The target is a SpoVT-AbrB domain-containing protein from Bacillaceae.

Target sequence: MKSIGIVRRLDELGRIVLPKELRNTMNIKGGVPLEIHVEKDFIIITKYDEILRKSGIVRNADELGRVVLPKELRKMLKLHTNIPLEFFIDEQRIILKQFYSDKTCMITGVIDDKNFIFENGKFVLSKDGANILIQELQKYIAQ

Starting minibinder sequence: SYRAEAQRQARQARAVVAGKEPSEIVRRNLDGFEHIAEKGTEDDLKELIALTREILRELAKAQ

The predicted pose of the binder on its target:
């Protein structure tokens, strides 16, 4: 499996934009059915093929090249809004894996230059991560 | 000093869960705040103060 050097973020609806290069190479246009499943910590996307089908979930690419990652798979891998996913290719498979760096929020997995970064990346918190922490702390006040 | 202020705010944040067993998310972050307040550089302390001030302000609104 080979990285194509592209990272994209999940949007609020759990969609990911397939890079134009991949869509052209694999001939993926709006309405094309894609099979999506999980292997370990990877999301695997292939064009649906009834003869070679796997037990994955089928979703169509939209006219803008976006595809919804199924909610069950996002829950399994703990993927939230704005999580960066790195694209890899392997024969006829698109492979997505969460991208990590020393700017990666420890709660949300979001990479942002505006994150609070401490100890050269050993402790990192995004604004959204701070809001989650606030919500967790509020549980101890409200009882 | 920045360290004293950071330590005060970290203790204030810990006090929110006093007498209770915090969740893993809460524990990791409160432990982190206290560690940074004790061992952090001046730049870390300034940034921690900004973060914990906002957290404590938002918690005060929930009351």
């Amino acid at each position: 499996m080979k990285s194509i050097g592209i990272v994209r973020r999940l949007d609020e609806l759990g969609r990911i934009v397939l890079p134009k290069e991949l869509r052209n190479t694999m001939n993926i246009k709006g309405g094309v059915p894609l099979e999506i499943h999980v292997e370990k910590d990877f999301i695997i996307i292939t064009k649906y093929d009834e003869i070679l089908r796997k037990s994955g979930i089928v979703r169509n690419a939209d006219e803008l090249g976006r595809v919804v990652l199924p909610k069950e798979l996002r829950k399994m891998l703990k993927l939230h809004t704005n999580i960066p996913l790195e694209f890899f290719i392997d024969e006829q498979r698109i492979i997505l894996k969460q991208f990590y760096s020393d700017k990666t929020c420890m709660i949300t997995g979001v990479i942002d230059d505006k994150n609070f970064i401490f100890e050269n990346g050993k402790f990192v918190l995004s604004k959204d991560g701070a809001n989650i922490l606030i919500q967790e702390l509020q549980k101890y006040i409200a009882q | 000093s920045y360290r004293a202020e950071a330590q005060r705010q970290a203790r204030q944040a810990r006090a929110v869960v006093a007498g209770k067993e915090p969740s893993e998310i809460v524990r990791r972050n409160l432990d982190g705040f206290e560690h940074i307040a004790e061992k952090g550089t001046e730049d870390d302390l300034k940034e921690l103060i900004a973060l914990t001030r906002e957290i404590l302000r938002e918690l005060a609104k929930a009351q």

All structures and effects on binding described here are computed, and none has been measured.

The first variant, R28E+L51Q, is predicted to impair binding severely. In the starting design, R28 on binder helix 2 rests against target M106, while L51 on helix 3 sits among target F116, F118 and L125. The variant cannot be placed reliably on the target. A polar amide in that hydrophobic cluster is a plausible cause, but the charge reversal at position 28 may also contribute. The starting design remains the parent.

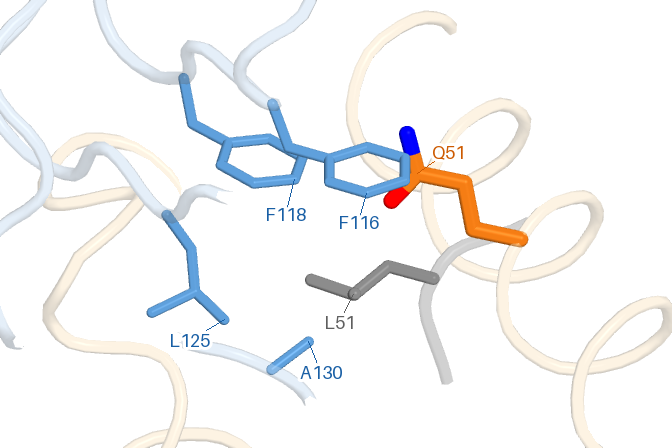
L51Q overlaid on the parent's pose near target F116, F118 and L125, with the old side chain gray, the new one orange and target residues blue. In every panel, a dashed line is a polar contact in that particular model; the text counts only contacts that most of the models share.

With D44Y, in helix 3, predicted affinity falls sharply. The aspartate lies against target F118 and hydrogen-bonds to the backbone of target E119. Tyrosine gives no dependable binding mode, perhaps because its large ring cannot reproduce that short polar link.

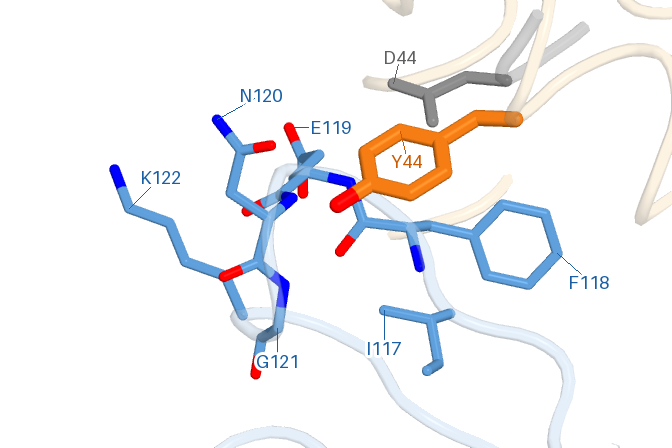
D44Y superimposed on the parent's pose, beside target I117, F118 and E119.

I55Y, farther along helix 3, makes the modelled interface deteriorate badly. The parent's isoleucine meets I134 on a target helix, whereas the variant has no convincing docked position. Tyrosine may be too bulky for this aliphatic contact.

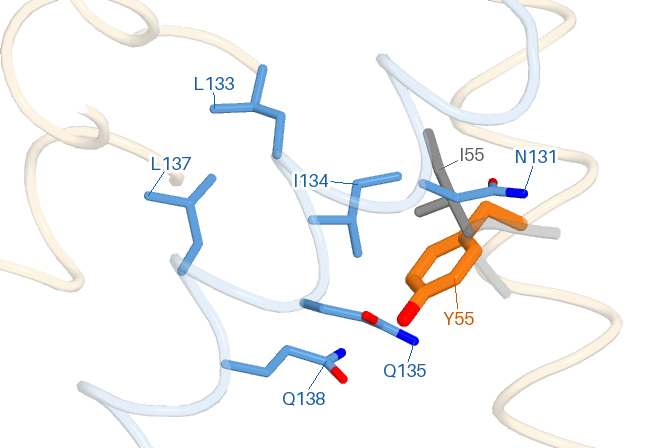
I55Y with target N131, I134, L137 and Q138.

L51M causes a steep fall in predicted affinity. Methionine is still hydrophobic, yet the model no longer settles on a complex. This suggests that target F116, F118 and L125 favor the branched shape of leucine over a longer, more flexible chain.

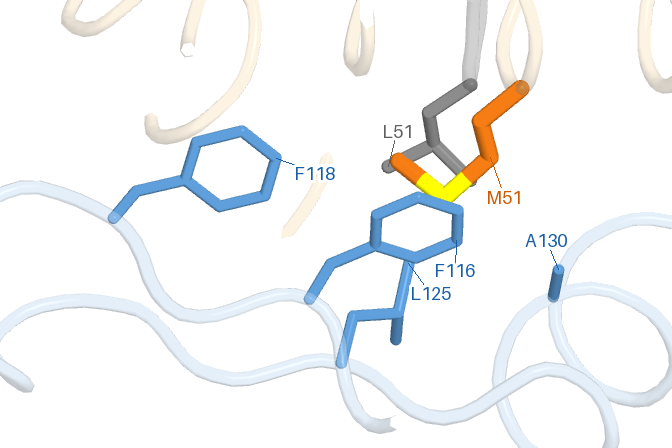
L51M among target F116, F118, L125 and A130.

H35D, in helix 2, is predicted to impair binding greatly. The histidine hydrogen-bonds to target E119, and with aspartate the binder's placement becomes uncertain. A likely reason is that a hydrogen-bond donor gives way to a negative charge facing another carboxylate.

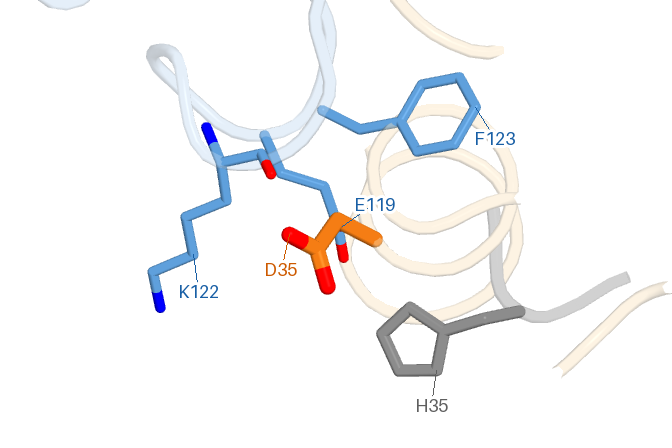
H35D overlaid on the parent's pose, near target E119, K122 and F123.

With A50E, in helix 3, the modelled interface improves. Alanine has no consistent contact with the target, while the longer glutamate just grazes target F116. So light a touch does not clearly explain the gain. A50E is carried forward into the parent.

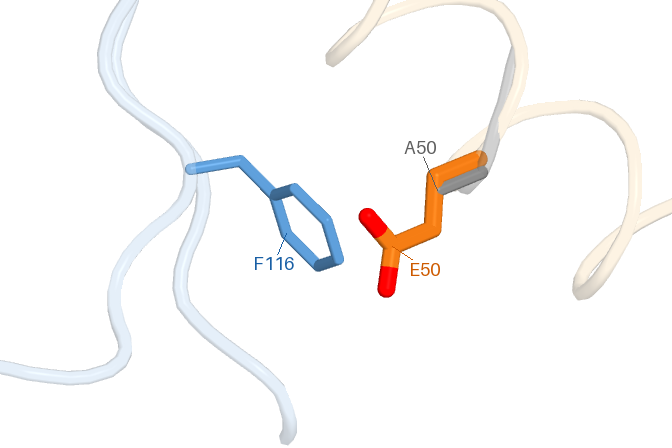
A50E next to target F116.

E34D leaves predicted affinity essentially unchanged. Neither side chain at this helix 2 position engages the target steadily, and the mutation preserves the negative charge. The parent keeps E34.

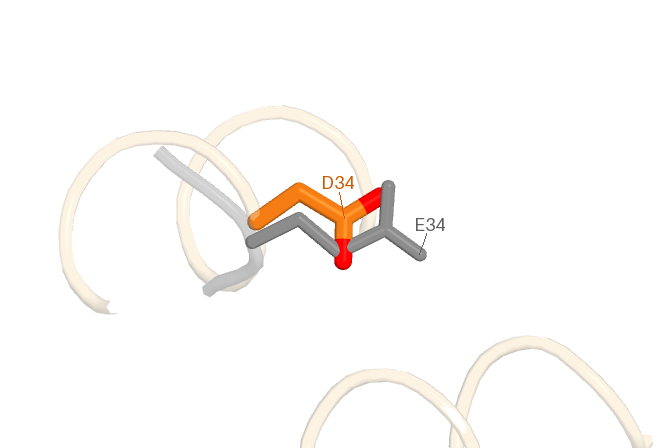
E34D, with no target residue near enough to be drawn.

The modelled interface deteriorates sharply with N29L+L51F. In the parent, N29 on helix 2 lies against target F123 and L133, and L51 occupies the cluster around target F118. No reliable complex emerges for the pair. Phenylalanine may crowd a site that already disfavors methionine, though its effect cannot be separated from that of N29L.

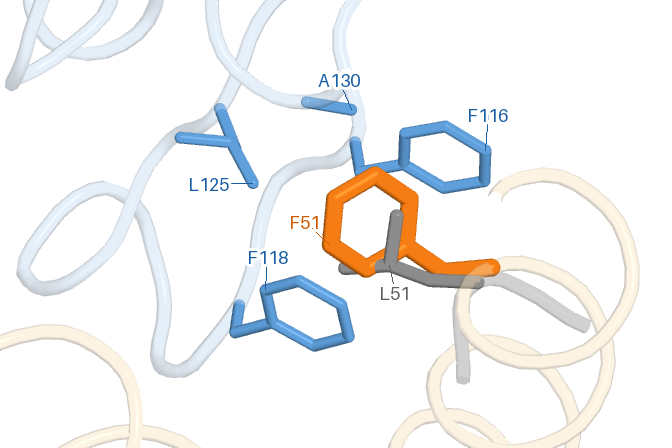
L51F superimposed on the parent's pose, with target F116, F118 and L125.

E47K, in helix 3, is predicted to improve binding. Glutamate lies across target F116 and F118. Lysine gives up the first contact, keeps the second and adds a hydrogen bond to the backbone of target I117. Its amino group can donate to a carbonyl on this strand, which a carboxylate cannot, and that probably accounts for the gain. The parent now carries A50E+E47K.

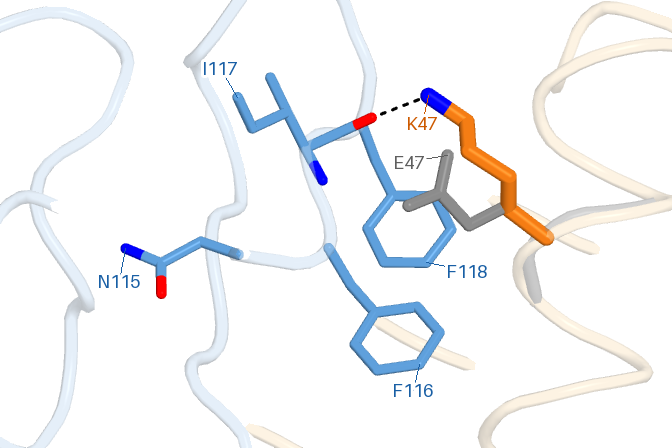
E47K alongside target F116, I117 and F118.

Predicted affinity drops steeply with D44V. Valine could in principle pack against target F118, but its side chain cannot make aspartate's hydrogen bond to the target E119 backbone. The lack of that bond may be why the binder has no well-defined placement.

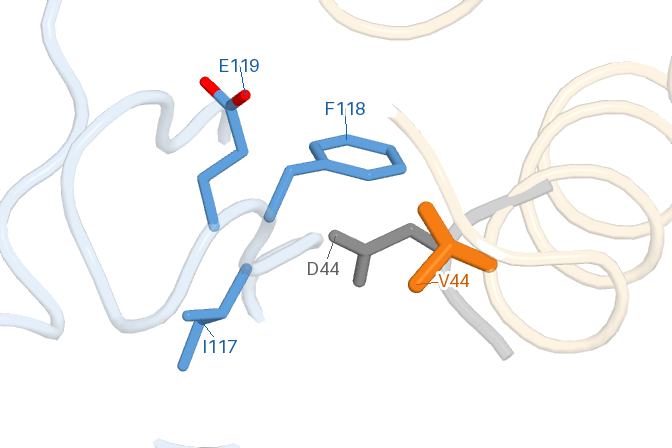
D44V overlaid on the parent's pose, near target I117, F118 and E119.

D44A is also predicted to impair binding severely, again without a trustworthy docked structure. Alanine is too small to crowd target F118 or E119, so bulk alone is unlikely to explain the results at this position. What tyrosine, valine and alanine share is the absence of the carboxylate.

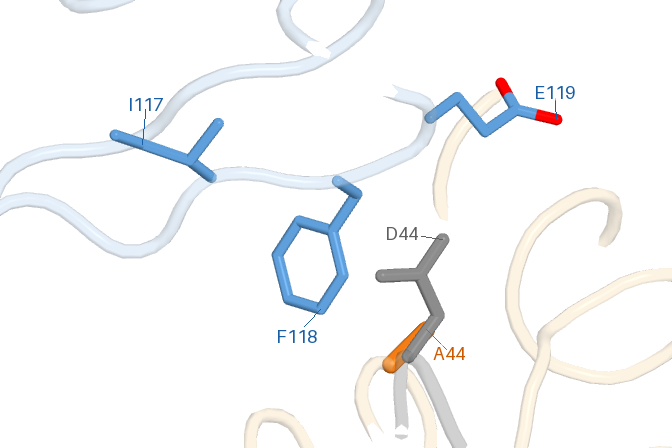
D44A on the parent's pose, with target I117, F118 and E119.

With P22L+N29L, the modelled interface deteriorates greatly. In the loop before binder helix 2, P22 only brushes target Y140, whereas L22 packs against it, and the backbone of binder E21 gains a hydrogen bond to the same tyrosine. L29 retains the contacts with target F123 and L133 but touches target I107 in place of M106, which N29 reaches in this parent.

Elsewhere, binder V26 switches from target L137 to L133, and binder I36 loses target E119. These changes suggest that helix 2 sits differently, at a cost the new loop contacts do not repay. Neither mutation is tested alone, so either could be responsible.

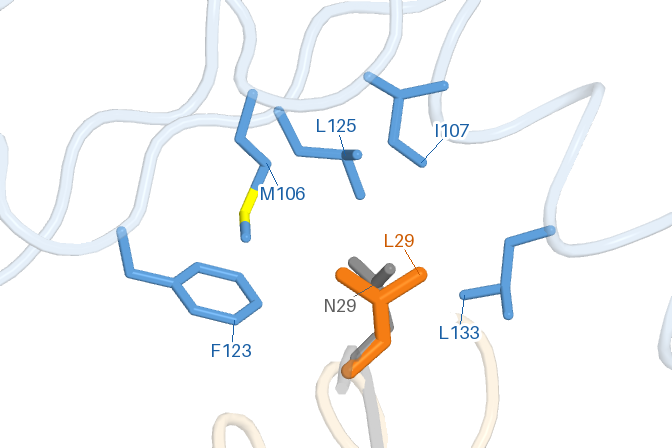
N29L among target M106, I107, F123 and L133.

Predicted affinity rises with R53S+E54Y, both in helix 3. Position 53 has no lasting target contact before or after. E54 has none either, but Y54 lies against K127, A130 and I134 on the target helix and hydrogen-bonds to target N131. Tyrosine suits such a mixed surface, offering a ring for packing and a hydroxyl for a polar partner.

The binder's terminal Q63 also picks up target I141, while binder I36 loses target E119. The contacts point to Y54 as the likelier contributor, but no variant isolates it. Both mutations join the parent.

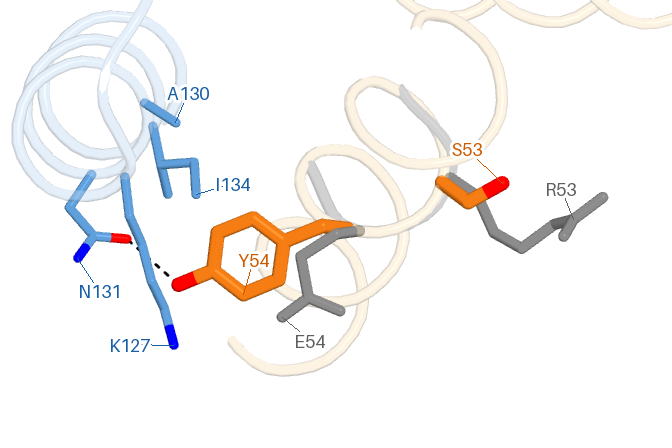
R53S+E54Y with target K127, A130, N131 and I134.

I55S is predicted to impair binding heavily. Serine still touches target I134, but offers much less nonpolar surface than isoleucine, and the neighboring binder Y54 loses its contact with target A130. I55 may therefore both cover the target helix and help seat the tyrosine.

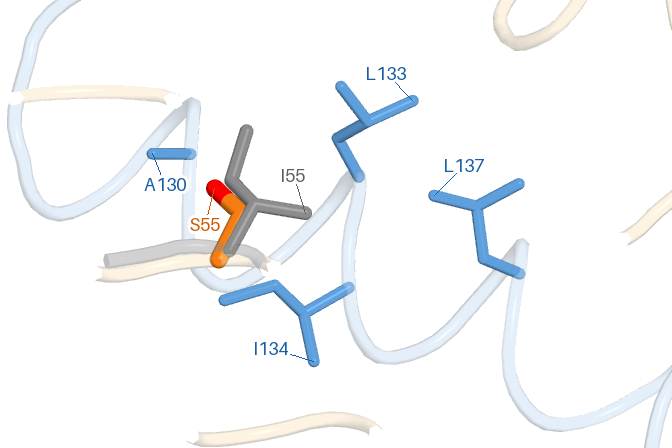
I55S facing target A130, L133, I134 and L137.

D44F+Q63Y brings a large fall in predicted affinity. The parent uses D44 at target F118 and E119, and Q63 at target I141, while the variant's position is too uncertain to assign contacts. Losing the aspartate could be enough, judging by the single mutations there, so the effect of Q63Y is unknown.

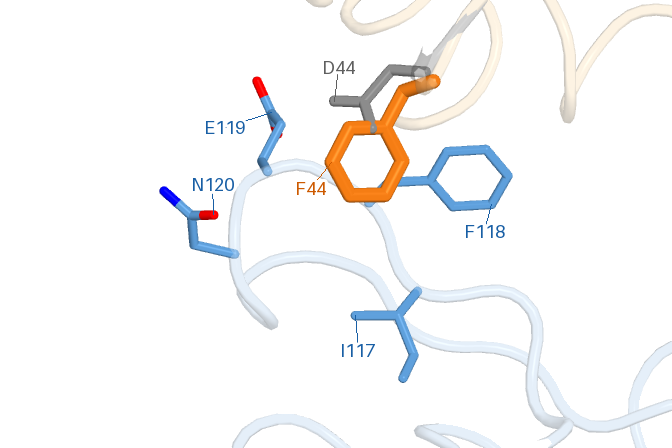
D44F overlaid on the parent's pose, beside target F118, E119 and N120.

With D44V+Q63Y, the modelled interface deteriorates severely and no credible binding mode is found. D44V alone has the same outcome in an earlier parent. The terminal tyrosine evidently does not make up for the presumed loss of the bond to the target E119 backbone.

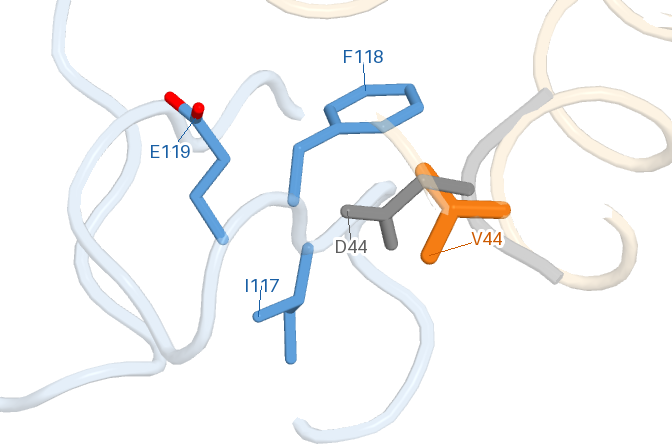
D44V superimposed on the parent's pose, with target I117, F118 and E119.

Predicted affinity falls sharply with I55K. Lysine keeps the contact with target I134 and adds a hydrogen bond to target N131, and binder L51 now reaches target A130. However, binder Y54 loses target K127 and A130, and binder N29 loses target M106. The new bond seems a poor exchange for disturbed packing and a charge beside a hydrophobic surface. Together with tyrosine and serine, lysine suggests that this position needs a medium-sized aliphatic side chain.

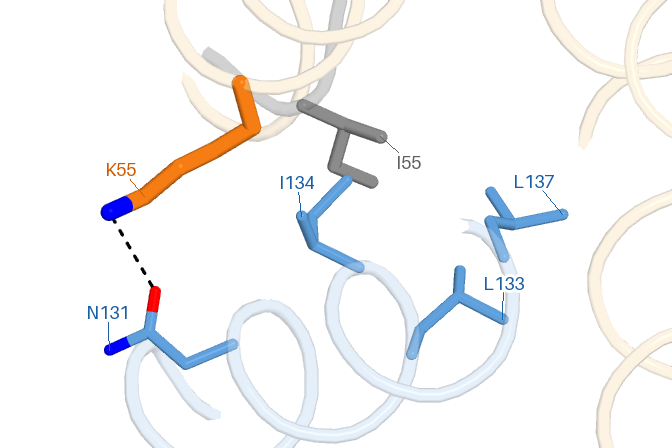
I55K near target N131, L133, I134 and L137.

E21Q+K47E is predicted to impair binding greatly. At binder loop position 21, glutamate and glutamine both merely skim target Y140. Restoring E47 recovers its contact with target F116 and keeps F118, but removes the hydrogen bond to the target I117 backbone. Binder N29 and Q63 also lose target M106 and I141, respectively. The earlier gain from E47K alone makes the reversal the likelier cause, although E21Q may play a part.

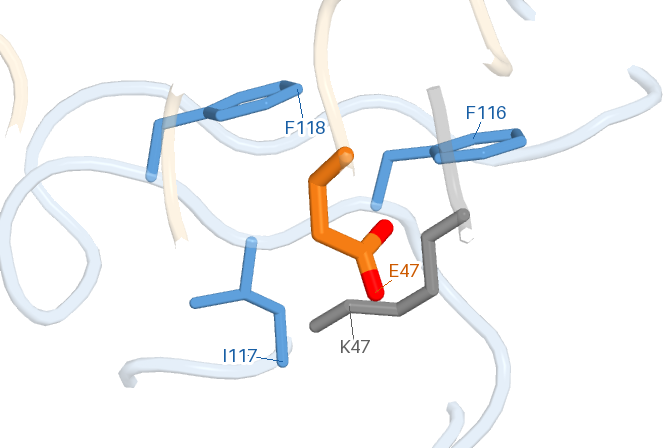
K47E alongside target F116, I117 and F118.

The best design overall carries E47K+A50E+R53S+E54Y. Its predicted affinity is far above that of the starting design, and its interface is modelled with confidence.

Final minibinder sequence: SYRAEAQRQARQARAVVAGKEPSEIVRRNLDGFEHIAEKGTEDDLKKLIELTSYILRELAKAQ

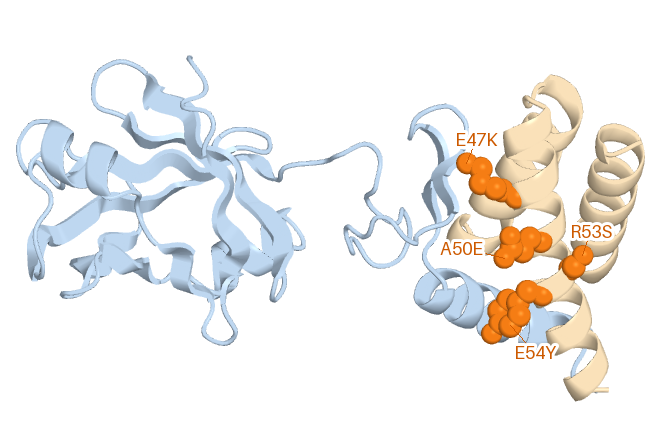
The whole final complex, with the target pale blue, the binder pale orange and side chains that differ from the start as orange spheres.

The predictions favor a binder that covers the target's hydrophobic strand and helix surfaces with closely fitting side chains. On binder helix 3, that means leucine at 51 against target F116, F118 and L125, and isoleucine at 55 against target I134. Binder V16, V17, I25, V26, F33, I36, L48 and L59 extend this nonpolar face, although no variant tests them.

Around that core, the predictions favor specific hydrogen-bond partners: aspartate at 44 for the target E119 backbone, histidine at 35 for the same target residue, and lysine at 47 for the target I117 backbone. They also favor glutamate at 50, which packs against target F116 in the final model, and tyrosine at 54 along the target helix, introduced together with serine at 53.

The changes to avoid, by these predictions, are aromatic or aliphatic replacements for D44, an acid at 35, and bulky, small polar or charged residues at 55. Even methionine is disfavored at 51. N29 is safest kept, though the evidence against leucine there comes only from paired mutations.